Designing a minibinder against a Bathyarchaeota transcriptional regulator

This site poses a problem of mixed chemistry. Arginine and lysine side chains project from a helix and nearby strands and loops, alongside small polar residues and a little hydrophobic surface. A binder has to accommodate the positive charge and replace the hydrogen bonds to water that it displaces.

The target is a transcriptional regulator from Candidatus Bathyarchaeota, or possibly one domain of it: MVRRSVLDAVNHELRLIRYRLDDIEKTLNIFTPKPVAVQDTALLQLPDHLRCSYLMVASKGECDAVAVSNQTGRCRAIESNYLNQLSRMGWLLKRREGRRVLFRLAPH

The starting design, and first lead, is a helical minibinder of 86 residues: SIEEFLRRNEELSDETMEKFFEAFLESVSEEKKEEIKSLYRETVEAVKKQGIKGLREFGQMFADNLGDEFGDDDEDVQELYRIINS

Every structure and every effect on binding described here is computed, and none is measured. Each round makes its substitutions in the current lead and is judged against it.

Round 1. Asp68Glu/Tyr81Arg alters the binder's fourth and fifth helices. Asp68 hydrogen-bonds to target Ser80 and Asn84, forms a salt bridge with Lys94, packs against Val101 and makes a backbone hydrogen bond to Arg96. Binder Tyr81 only grazes target Arg88. The predicted hold on the target is much looser, and no reliable pose emerges. Glutamate may be too long for the aspartate's network, or the new arginine may repel Arg88; the pair cannot tell us which.

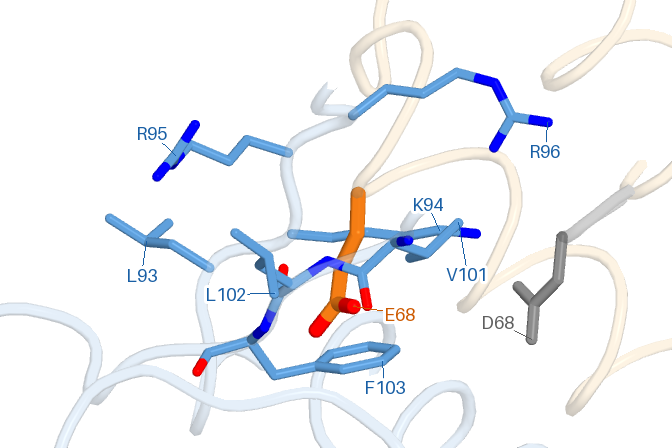
Asp68Glu laid onto the earlier pose near target Lys94, Arg96 and Val101, with the old side chain gray, the new one orange and target residues blue. In every panel, a dashed line is a polar contact in that particular model; a bond that most other predictions lack is treated as absent in the text.

Round 2. Glu42Trp replaces a residue in the binder's third helix that forms a salt bridge with target Arg76 and rests against Ala77. The bottom line is far poorer predicted binding, with no dependable placement on the target. Tryptophan can stack against arginine, but here the lost charge pairing and added bulk probably outweigh that.

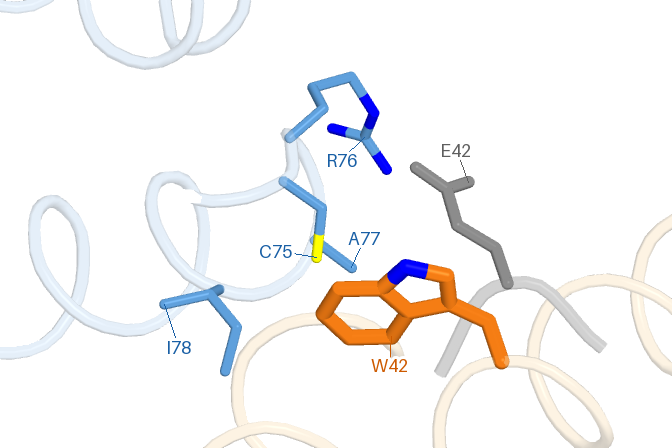
Glu42Trp laid onto the earlier pose beside target Arg76 and Ala77.

Round 3. Glu42Arg/Asp72Tyr changes the same glutamate and a loop aspartate that pairs with target Lys94. This variant is expected to bind much less tightly than the current lead, and its position is uncertain. Both acids are gone and a positive charge would now face Arg76, so electrostatics is a likely cause, though the share of each substitution is unknown.

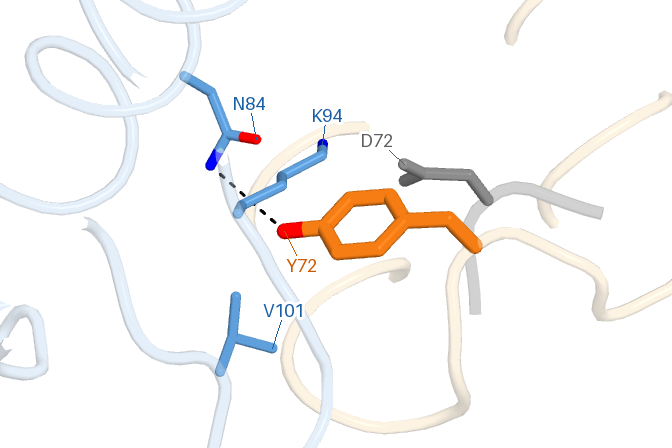
Asp72Tyr with target Asn84, Lys94 and Val101.

Round 4. Gly71Glu/Asp72Thr alters neighbors in a binder loop, where Gly71 brushes target Arg96 and Asp72 pairs with Lys94. In the prediction, the pair strongly disfavors binding and leaves the complex unresolved. Shifting the acid along by one residue apparently does not substitute for the original arrangement, and losing glycine could also strain the loop.

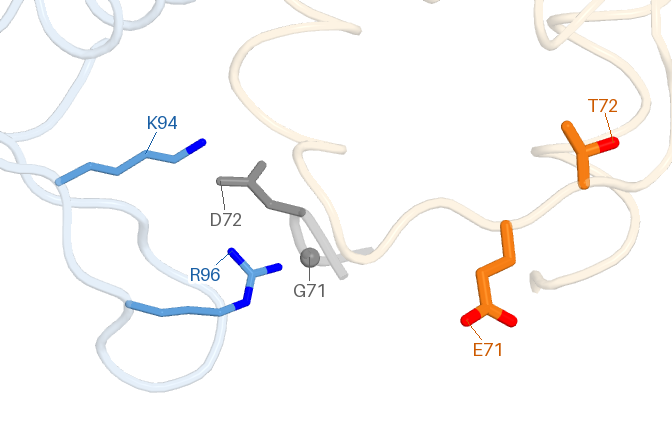
Gly71Glu/Asp72Thr laid onto the earlier pose near target Lys94 and Arg96.

Round 5. Ala46Ser adds a hydroxyl to a third-helix residue that packs against target Ile78. Against the current lead, it is predicted to make a poorer binder, with no trustworthy pose. A hydroxyl pressed against isoleucine would give up water without gaining a partner, and serine also favors a helix less than alanine does.

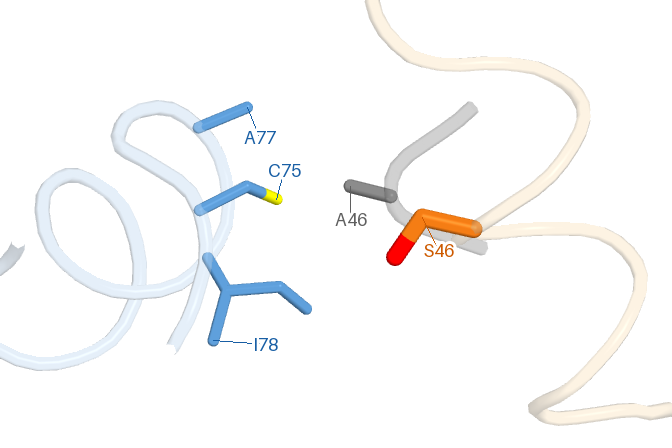
Ala46Ser laid onto the earlier pose beside target Cys75, Ala77 and Ile78.

Round 6. Asp72Arg reverses the charge of the binder residue paired with target Lys94. The modelled grip becomes far looser, and the binder finds no settled position. Attraction has presumably turned into repulsion. Every replacement of Asp72 so far fits a need for an acid here, but this is the first to test the position by itself.

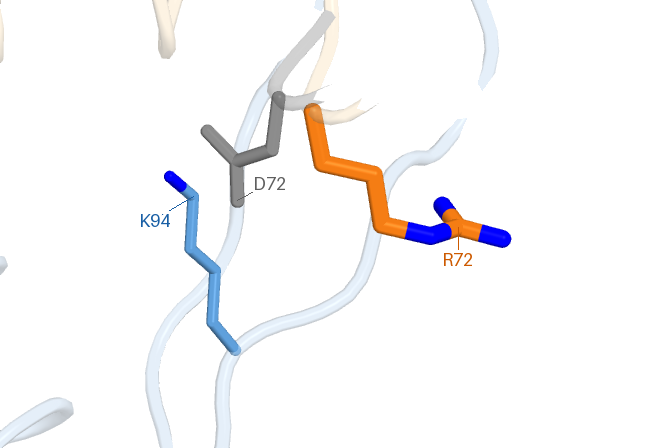
Asp72Arg laid onto the earlier pose opposite target Lys94.

Round 7. Leu39Asp/Ile52Met changes two peripheral binder residues: Leu39, in the third helix, lightly touches target Arg76, and Ile52, in a loop, lightly touches Ile78. The result is much poorer computed binding, without a credible pose. Such faint contacts do not explain the loss, although either hydrophobic residue could be supporting the binder's own fold.

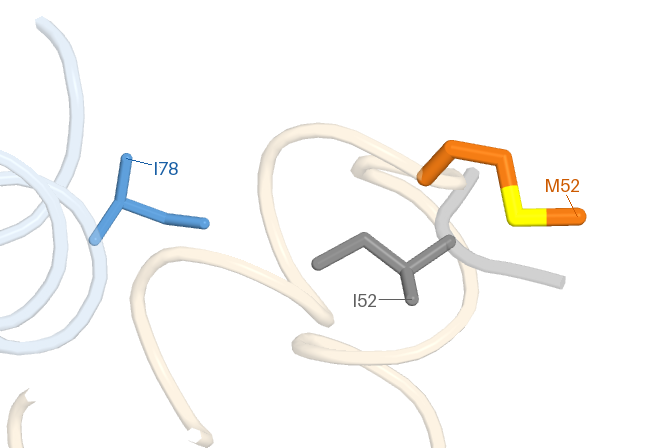
Ile52Met laid onto the earlier pose near target Ile78.

Round 8. Gln60Met swaps a polar side chain for a nonpolar one of similar length in the binder's fourth helix, at a position that just reaches target Asn81 and Arg88. Taken alone, it is predicted to bind far more tightly, and the variant becomes the current lead. Methionine touches the same residues just as lightly, so the contacts do not account for the gain. It may be easier to shield from water at the interface rim, or it may steady the helix.

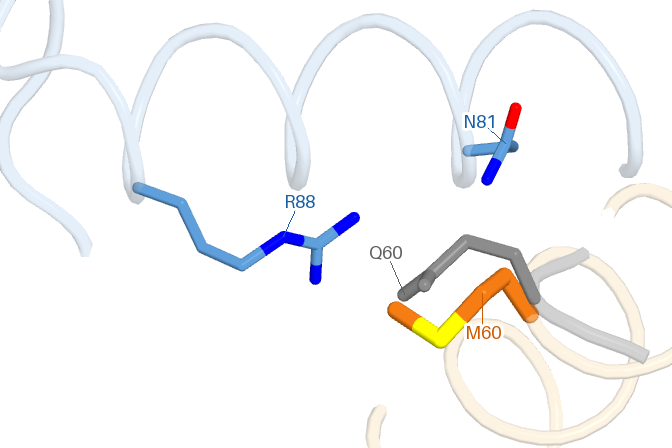
Gln60Met with target Asn81 and Arg88.

Round 9. Met60Glu puts an acid at that position, again at the fringe of target Asn81 and Arg88. This strongly disfavors modelled binding and yields no convincing complex, so Met60 stays. A nearby arginine is no guarantee that an acid will help. The predicted order of methionine, then glutamine, then glutamate suggests that this spot prefers low polarity.

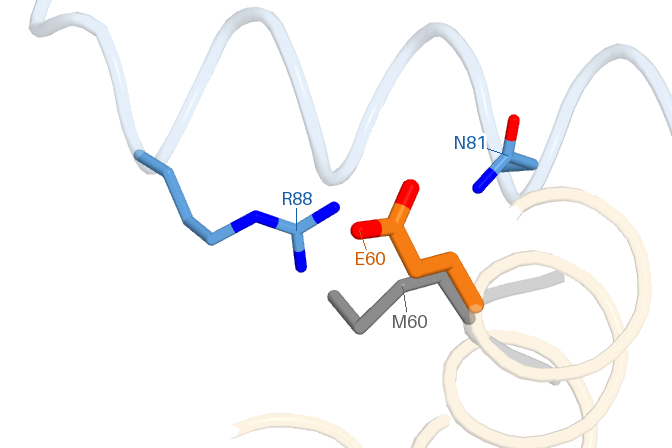
Met60Glu laid onto the earlier pose near target Asn81 and Arg88.

Round 10. Ile2Met/Glu31Ser alters the binder's first and third helices, at positions with no consistent contact with the target. The pair is predicted to make a better binder, and both substitutions are carried forward. Neither new residue engages the target, so any benefit is presumably indirect and cannot be assigned to one of them.

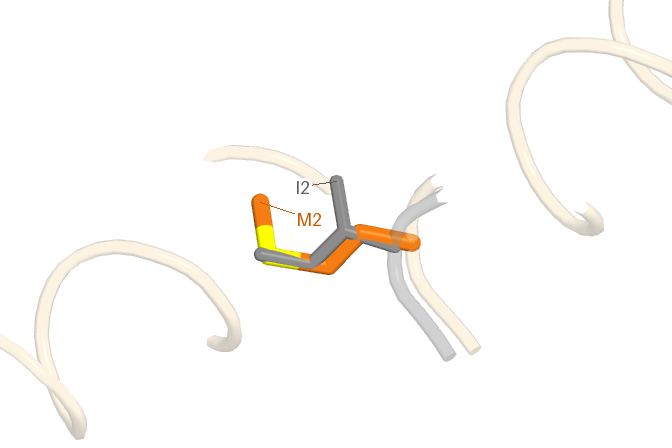
Ile2Met, with no target residue close enough to be drawn.

Round 11. Met61Tyr/Asp64Thr changes the middle of the binder's fourth helix. Met61 packs against target Ile78 and Asn81, while Asp64 hydrogen-bonds to Asn81, lies against Asn81 and Asn84, and forms a salt bridge with Arg88. The computed hold is much looser, and the docking is unreliable. Threonine cannot keep the salt bridge and tyrosine may crowd Ile78; either could be responsible.

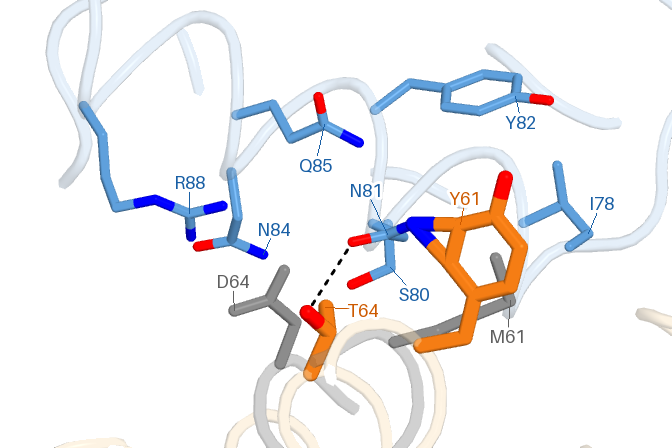
Met61Tyr/Asp64Thr with target Ile78, Asn81, Asn84 and Arg88.

Round 12. Gly71Glu returns by itself, at the binder loop position that skims target Arg96. The outcome is far poorer predicted binding, with no well-defined pose. The substitution is therefore damaging even with Asp72 intact. The loop may need a backbone shape that glycine adopts easily, or another acid may sit badly among its acidic neighbors.

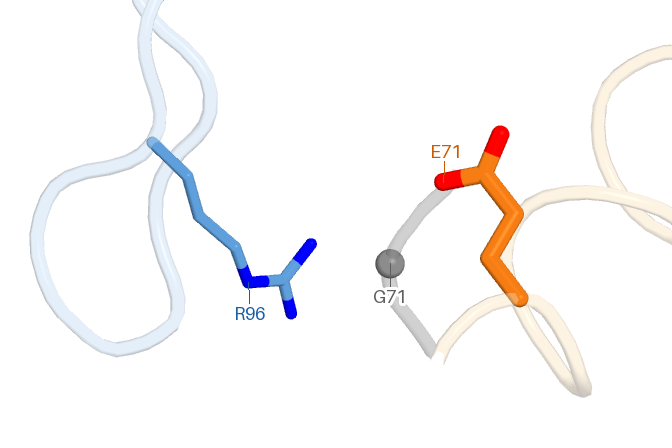
Gly71Glu laid onto the earlier pose near target Arg96.

Round 13. Leu39Ala shortens the binder leucine that makes glancing contact with target Arg76. Taken alone, this variant is expected to bind much less tightly than the current lead. Ala39 has no stable contact with the target, and the interface rearranges. Binder Asp68 gains a salt bridge with Arg76 but loses its bonds to Asn84 and Lys94, while binder Asn65 loses its hydrogen bond to the Ala77 backbone. Together with round 7, this suggests that the leucine's bulk keeps the binding helices aligned.

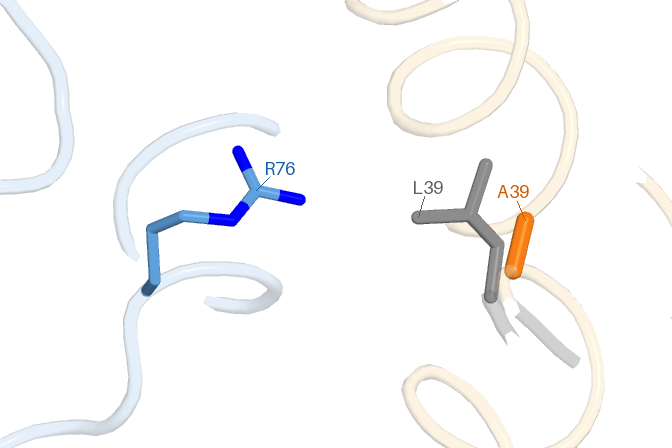
Leu39Ala with target Arg76.

Round 14. Lys49Ile/Gln50Met makes the end of the binder's third helix more hydrophobic. Lys49 lightly touches target Cys75, and Gln50 packs against Ile78. The pair disfavors binding in the prediction. Ile49 now grazes Ile78, Met50 packs against Ile78 and Tyr82, and Met60 settles against Arg88. However, binder Gly67 and Asp68 lose their backbone hydrogen bonds to Arg96, which bonds to the backbone of binder Phe70 instead, and Asp68 leaves Val101. Extra packing at one end seems to come at the expense of the fit at the other.

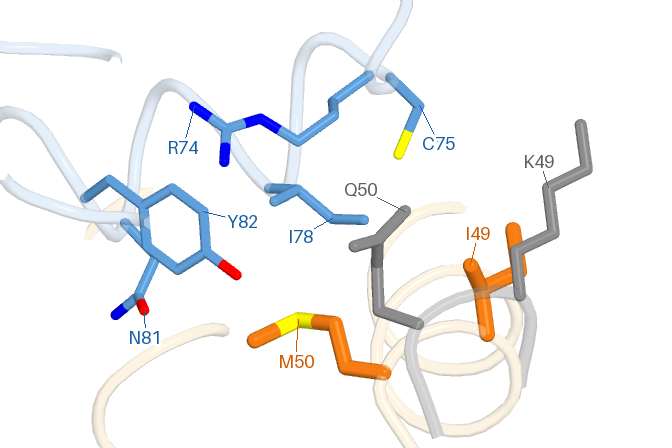
Lys49Ile/Gln50Met with target Cys75, Ile78 and Tyr82.

Round 15. Gly67Ile places a branched side chain on a fourth-helix residue whose backbone hydrogen-bonds to target Arg96. Against the current lead, it is predicted to make a far poorer binder, with no clear binding mode. The added bulk probably prevents the close approach that this bond and the neighboring Asp68 need.

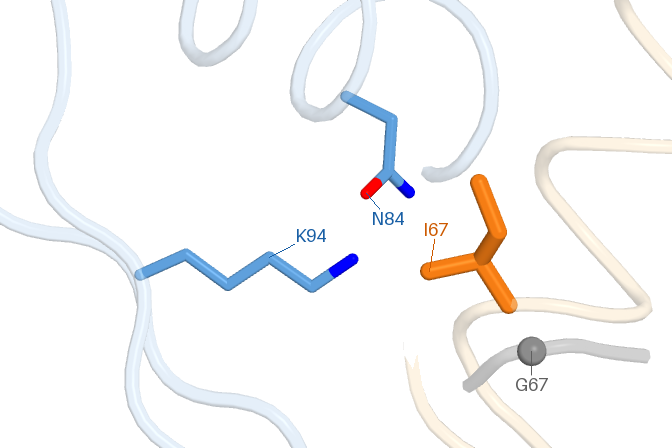
Gly67Ile with target Asn84 and Lys94.

Round 16. Met61Ile exchanges one hydrophobic side chain for another where the binder packs against target Ile78 and Asn81. The predicted hold is tighter, and this variant becomes the current lead. Isoleucine keeps the same partners, so the gain may come from a more compact, less flexible side chain filling the space. That would be consistent with the large tyrosine being a poor fit in round 11.

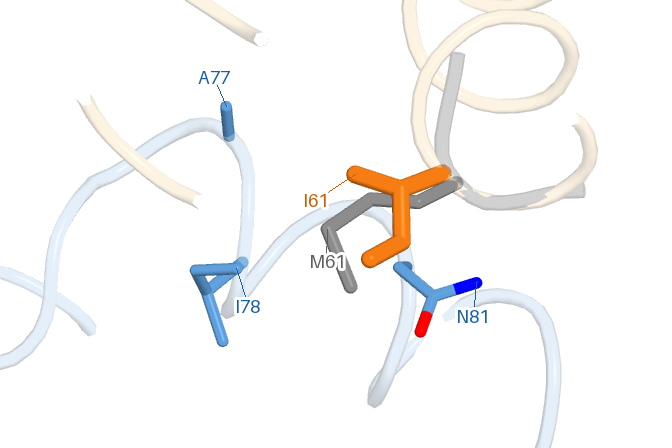
Met61Ile with target Ala77, Ile78 and Asn81.

Round 17. Gln50Ser shortens a third-helix binder residue that lies against target Ile78. Predicted binding is essentially unaffected, and the lead keeps Gln50. Serine still packs against Ile78, which suggests that glutamine's long reach and amide group contribute little here.

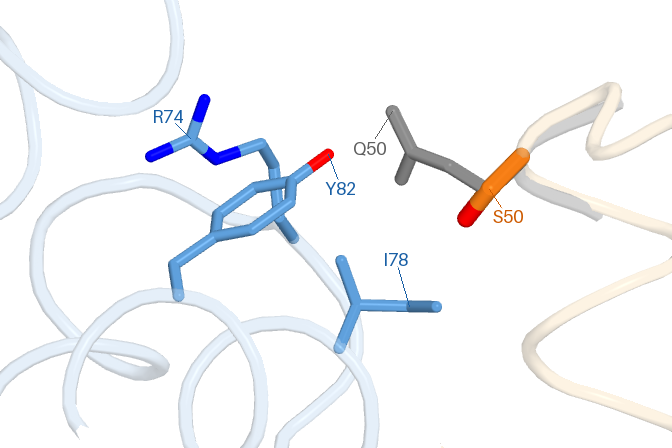
Gln50Ser with target Arg74, Ile78 and Tyr82.

The best design overall is the lead from round 16, which carries Ile2Met/Glu31Ser/Gln60Met/Met61Ile. It has a confidently modelled interface and is predicted to bind far better than the starting design.

Its sequence is: SMEEFLRRNEELSDETMEKFFEAFLESVSESKKEEIKSLYRETVEAVKKQGIKGLREFGMIFADNLGDEFGDDDEDVQELYRIINS

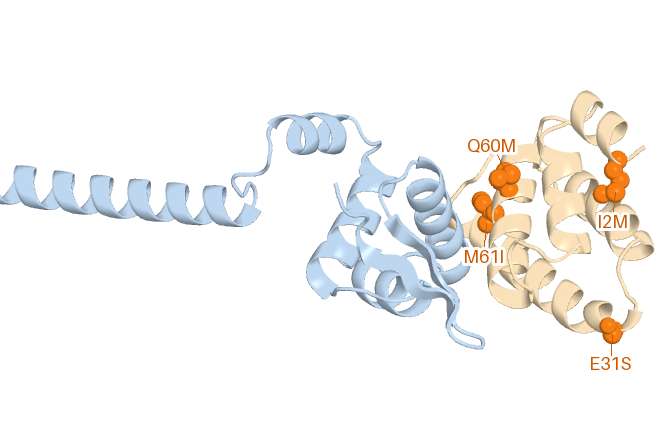
The final complex, with the target pale blue, the binder pale orange and the side chains that differ from the start as orange spheres.

For this target, the predictions favor acids placed precisely against the basic residues: binder Glu42 at target Arg76, Asp64 at Arg88, Asp68 and Asp72 at Lys94, and Glu69 at Arg99. The evidence is most direct for Glu42 and Asp72, since Asp64 and Asp68 are changed only in pairs and Glu69 is untested. Short polar side chains supply the hydrogen bonds, from binder Asp64 to target Asn81, Asp68 to Ser80 and Asn84, and Asn65 to Arg76 and the Ala77 backbone.

Around target Ile78, the predictions favor compact nonpolar side chains, namely binder Ala46 and Ile61, while position 50 accepts glutamine or serine. They also favor methionine at binder position 60, leucine at 39, and glycine at 67 and 71, although these make little side-chain contact with the target. They argue against removing or reversing the paired charges, adding an acid merely because an arginine is near, putting a hydroxyl at position 46, and adding hydrophobic packing that disturbs the contacts around Asp68.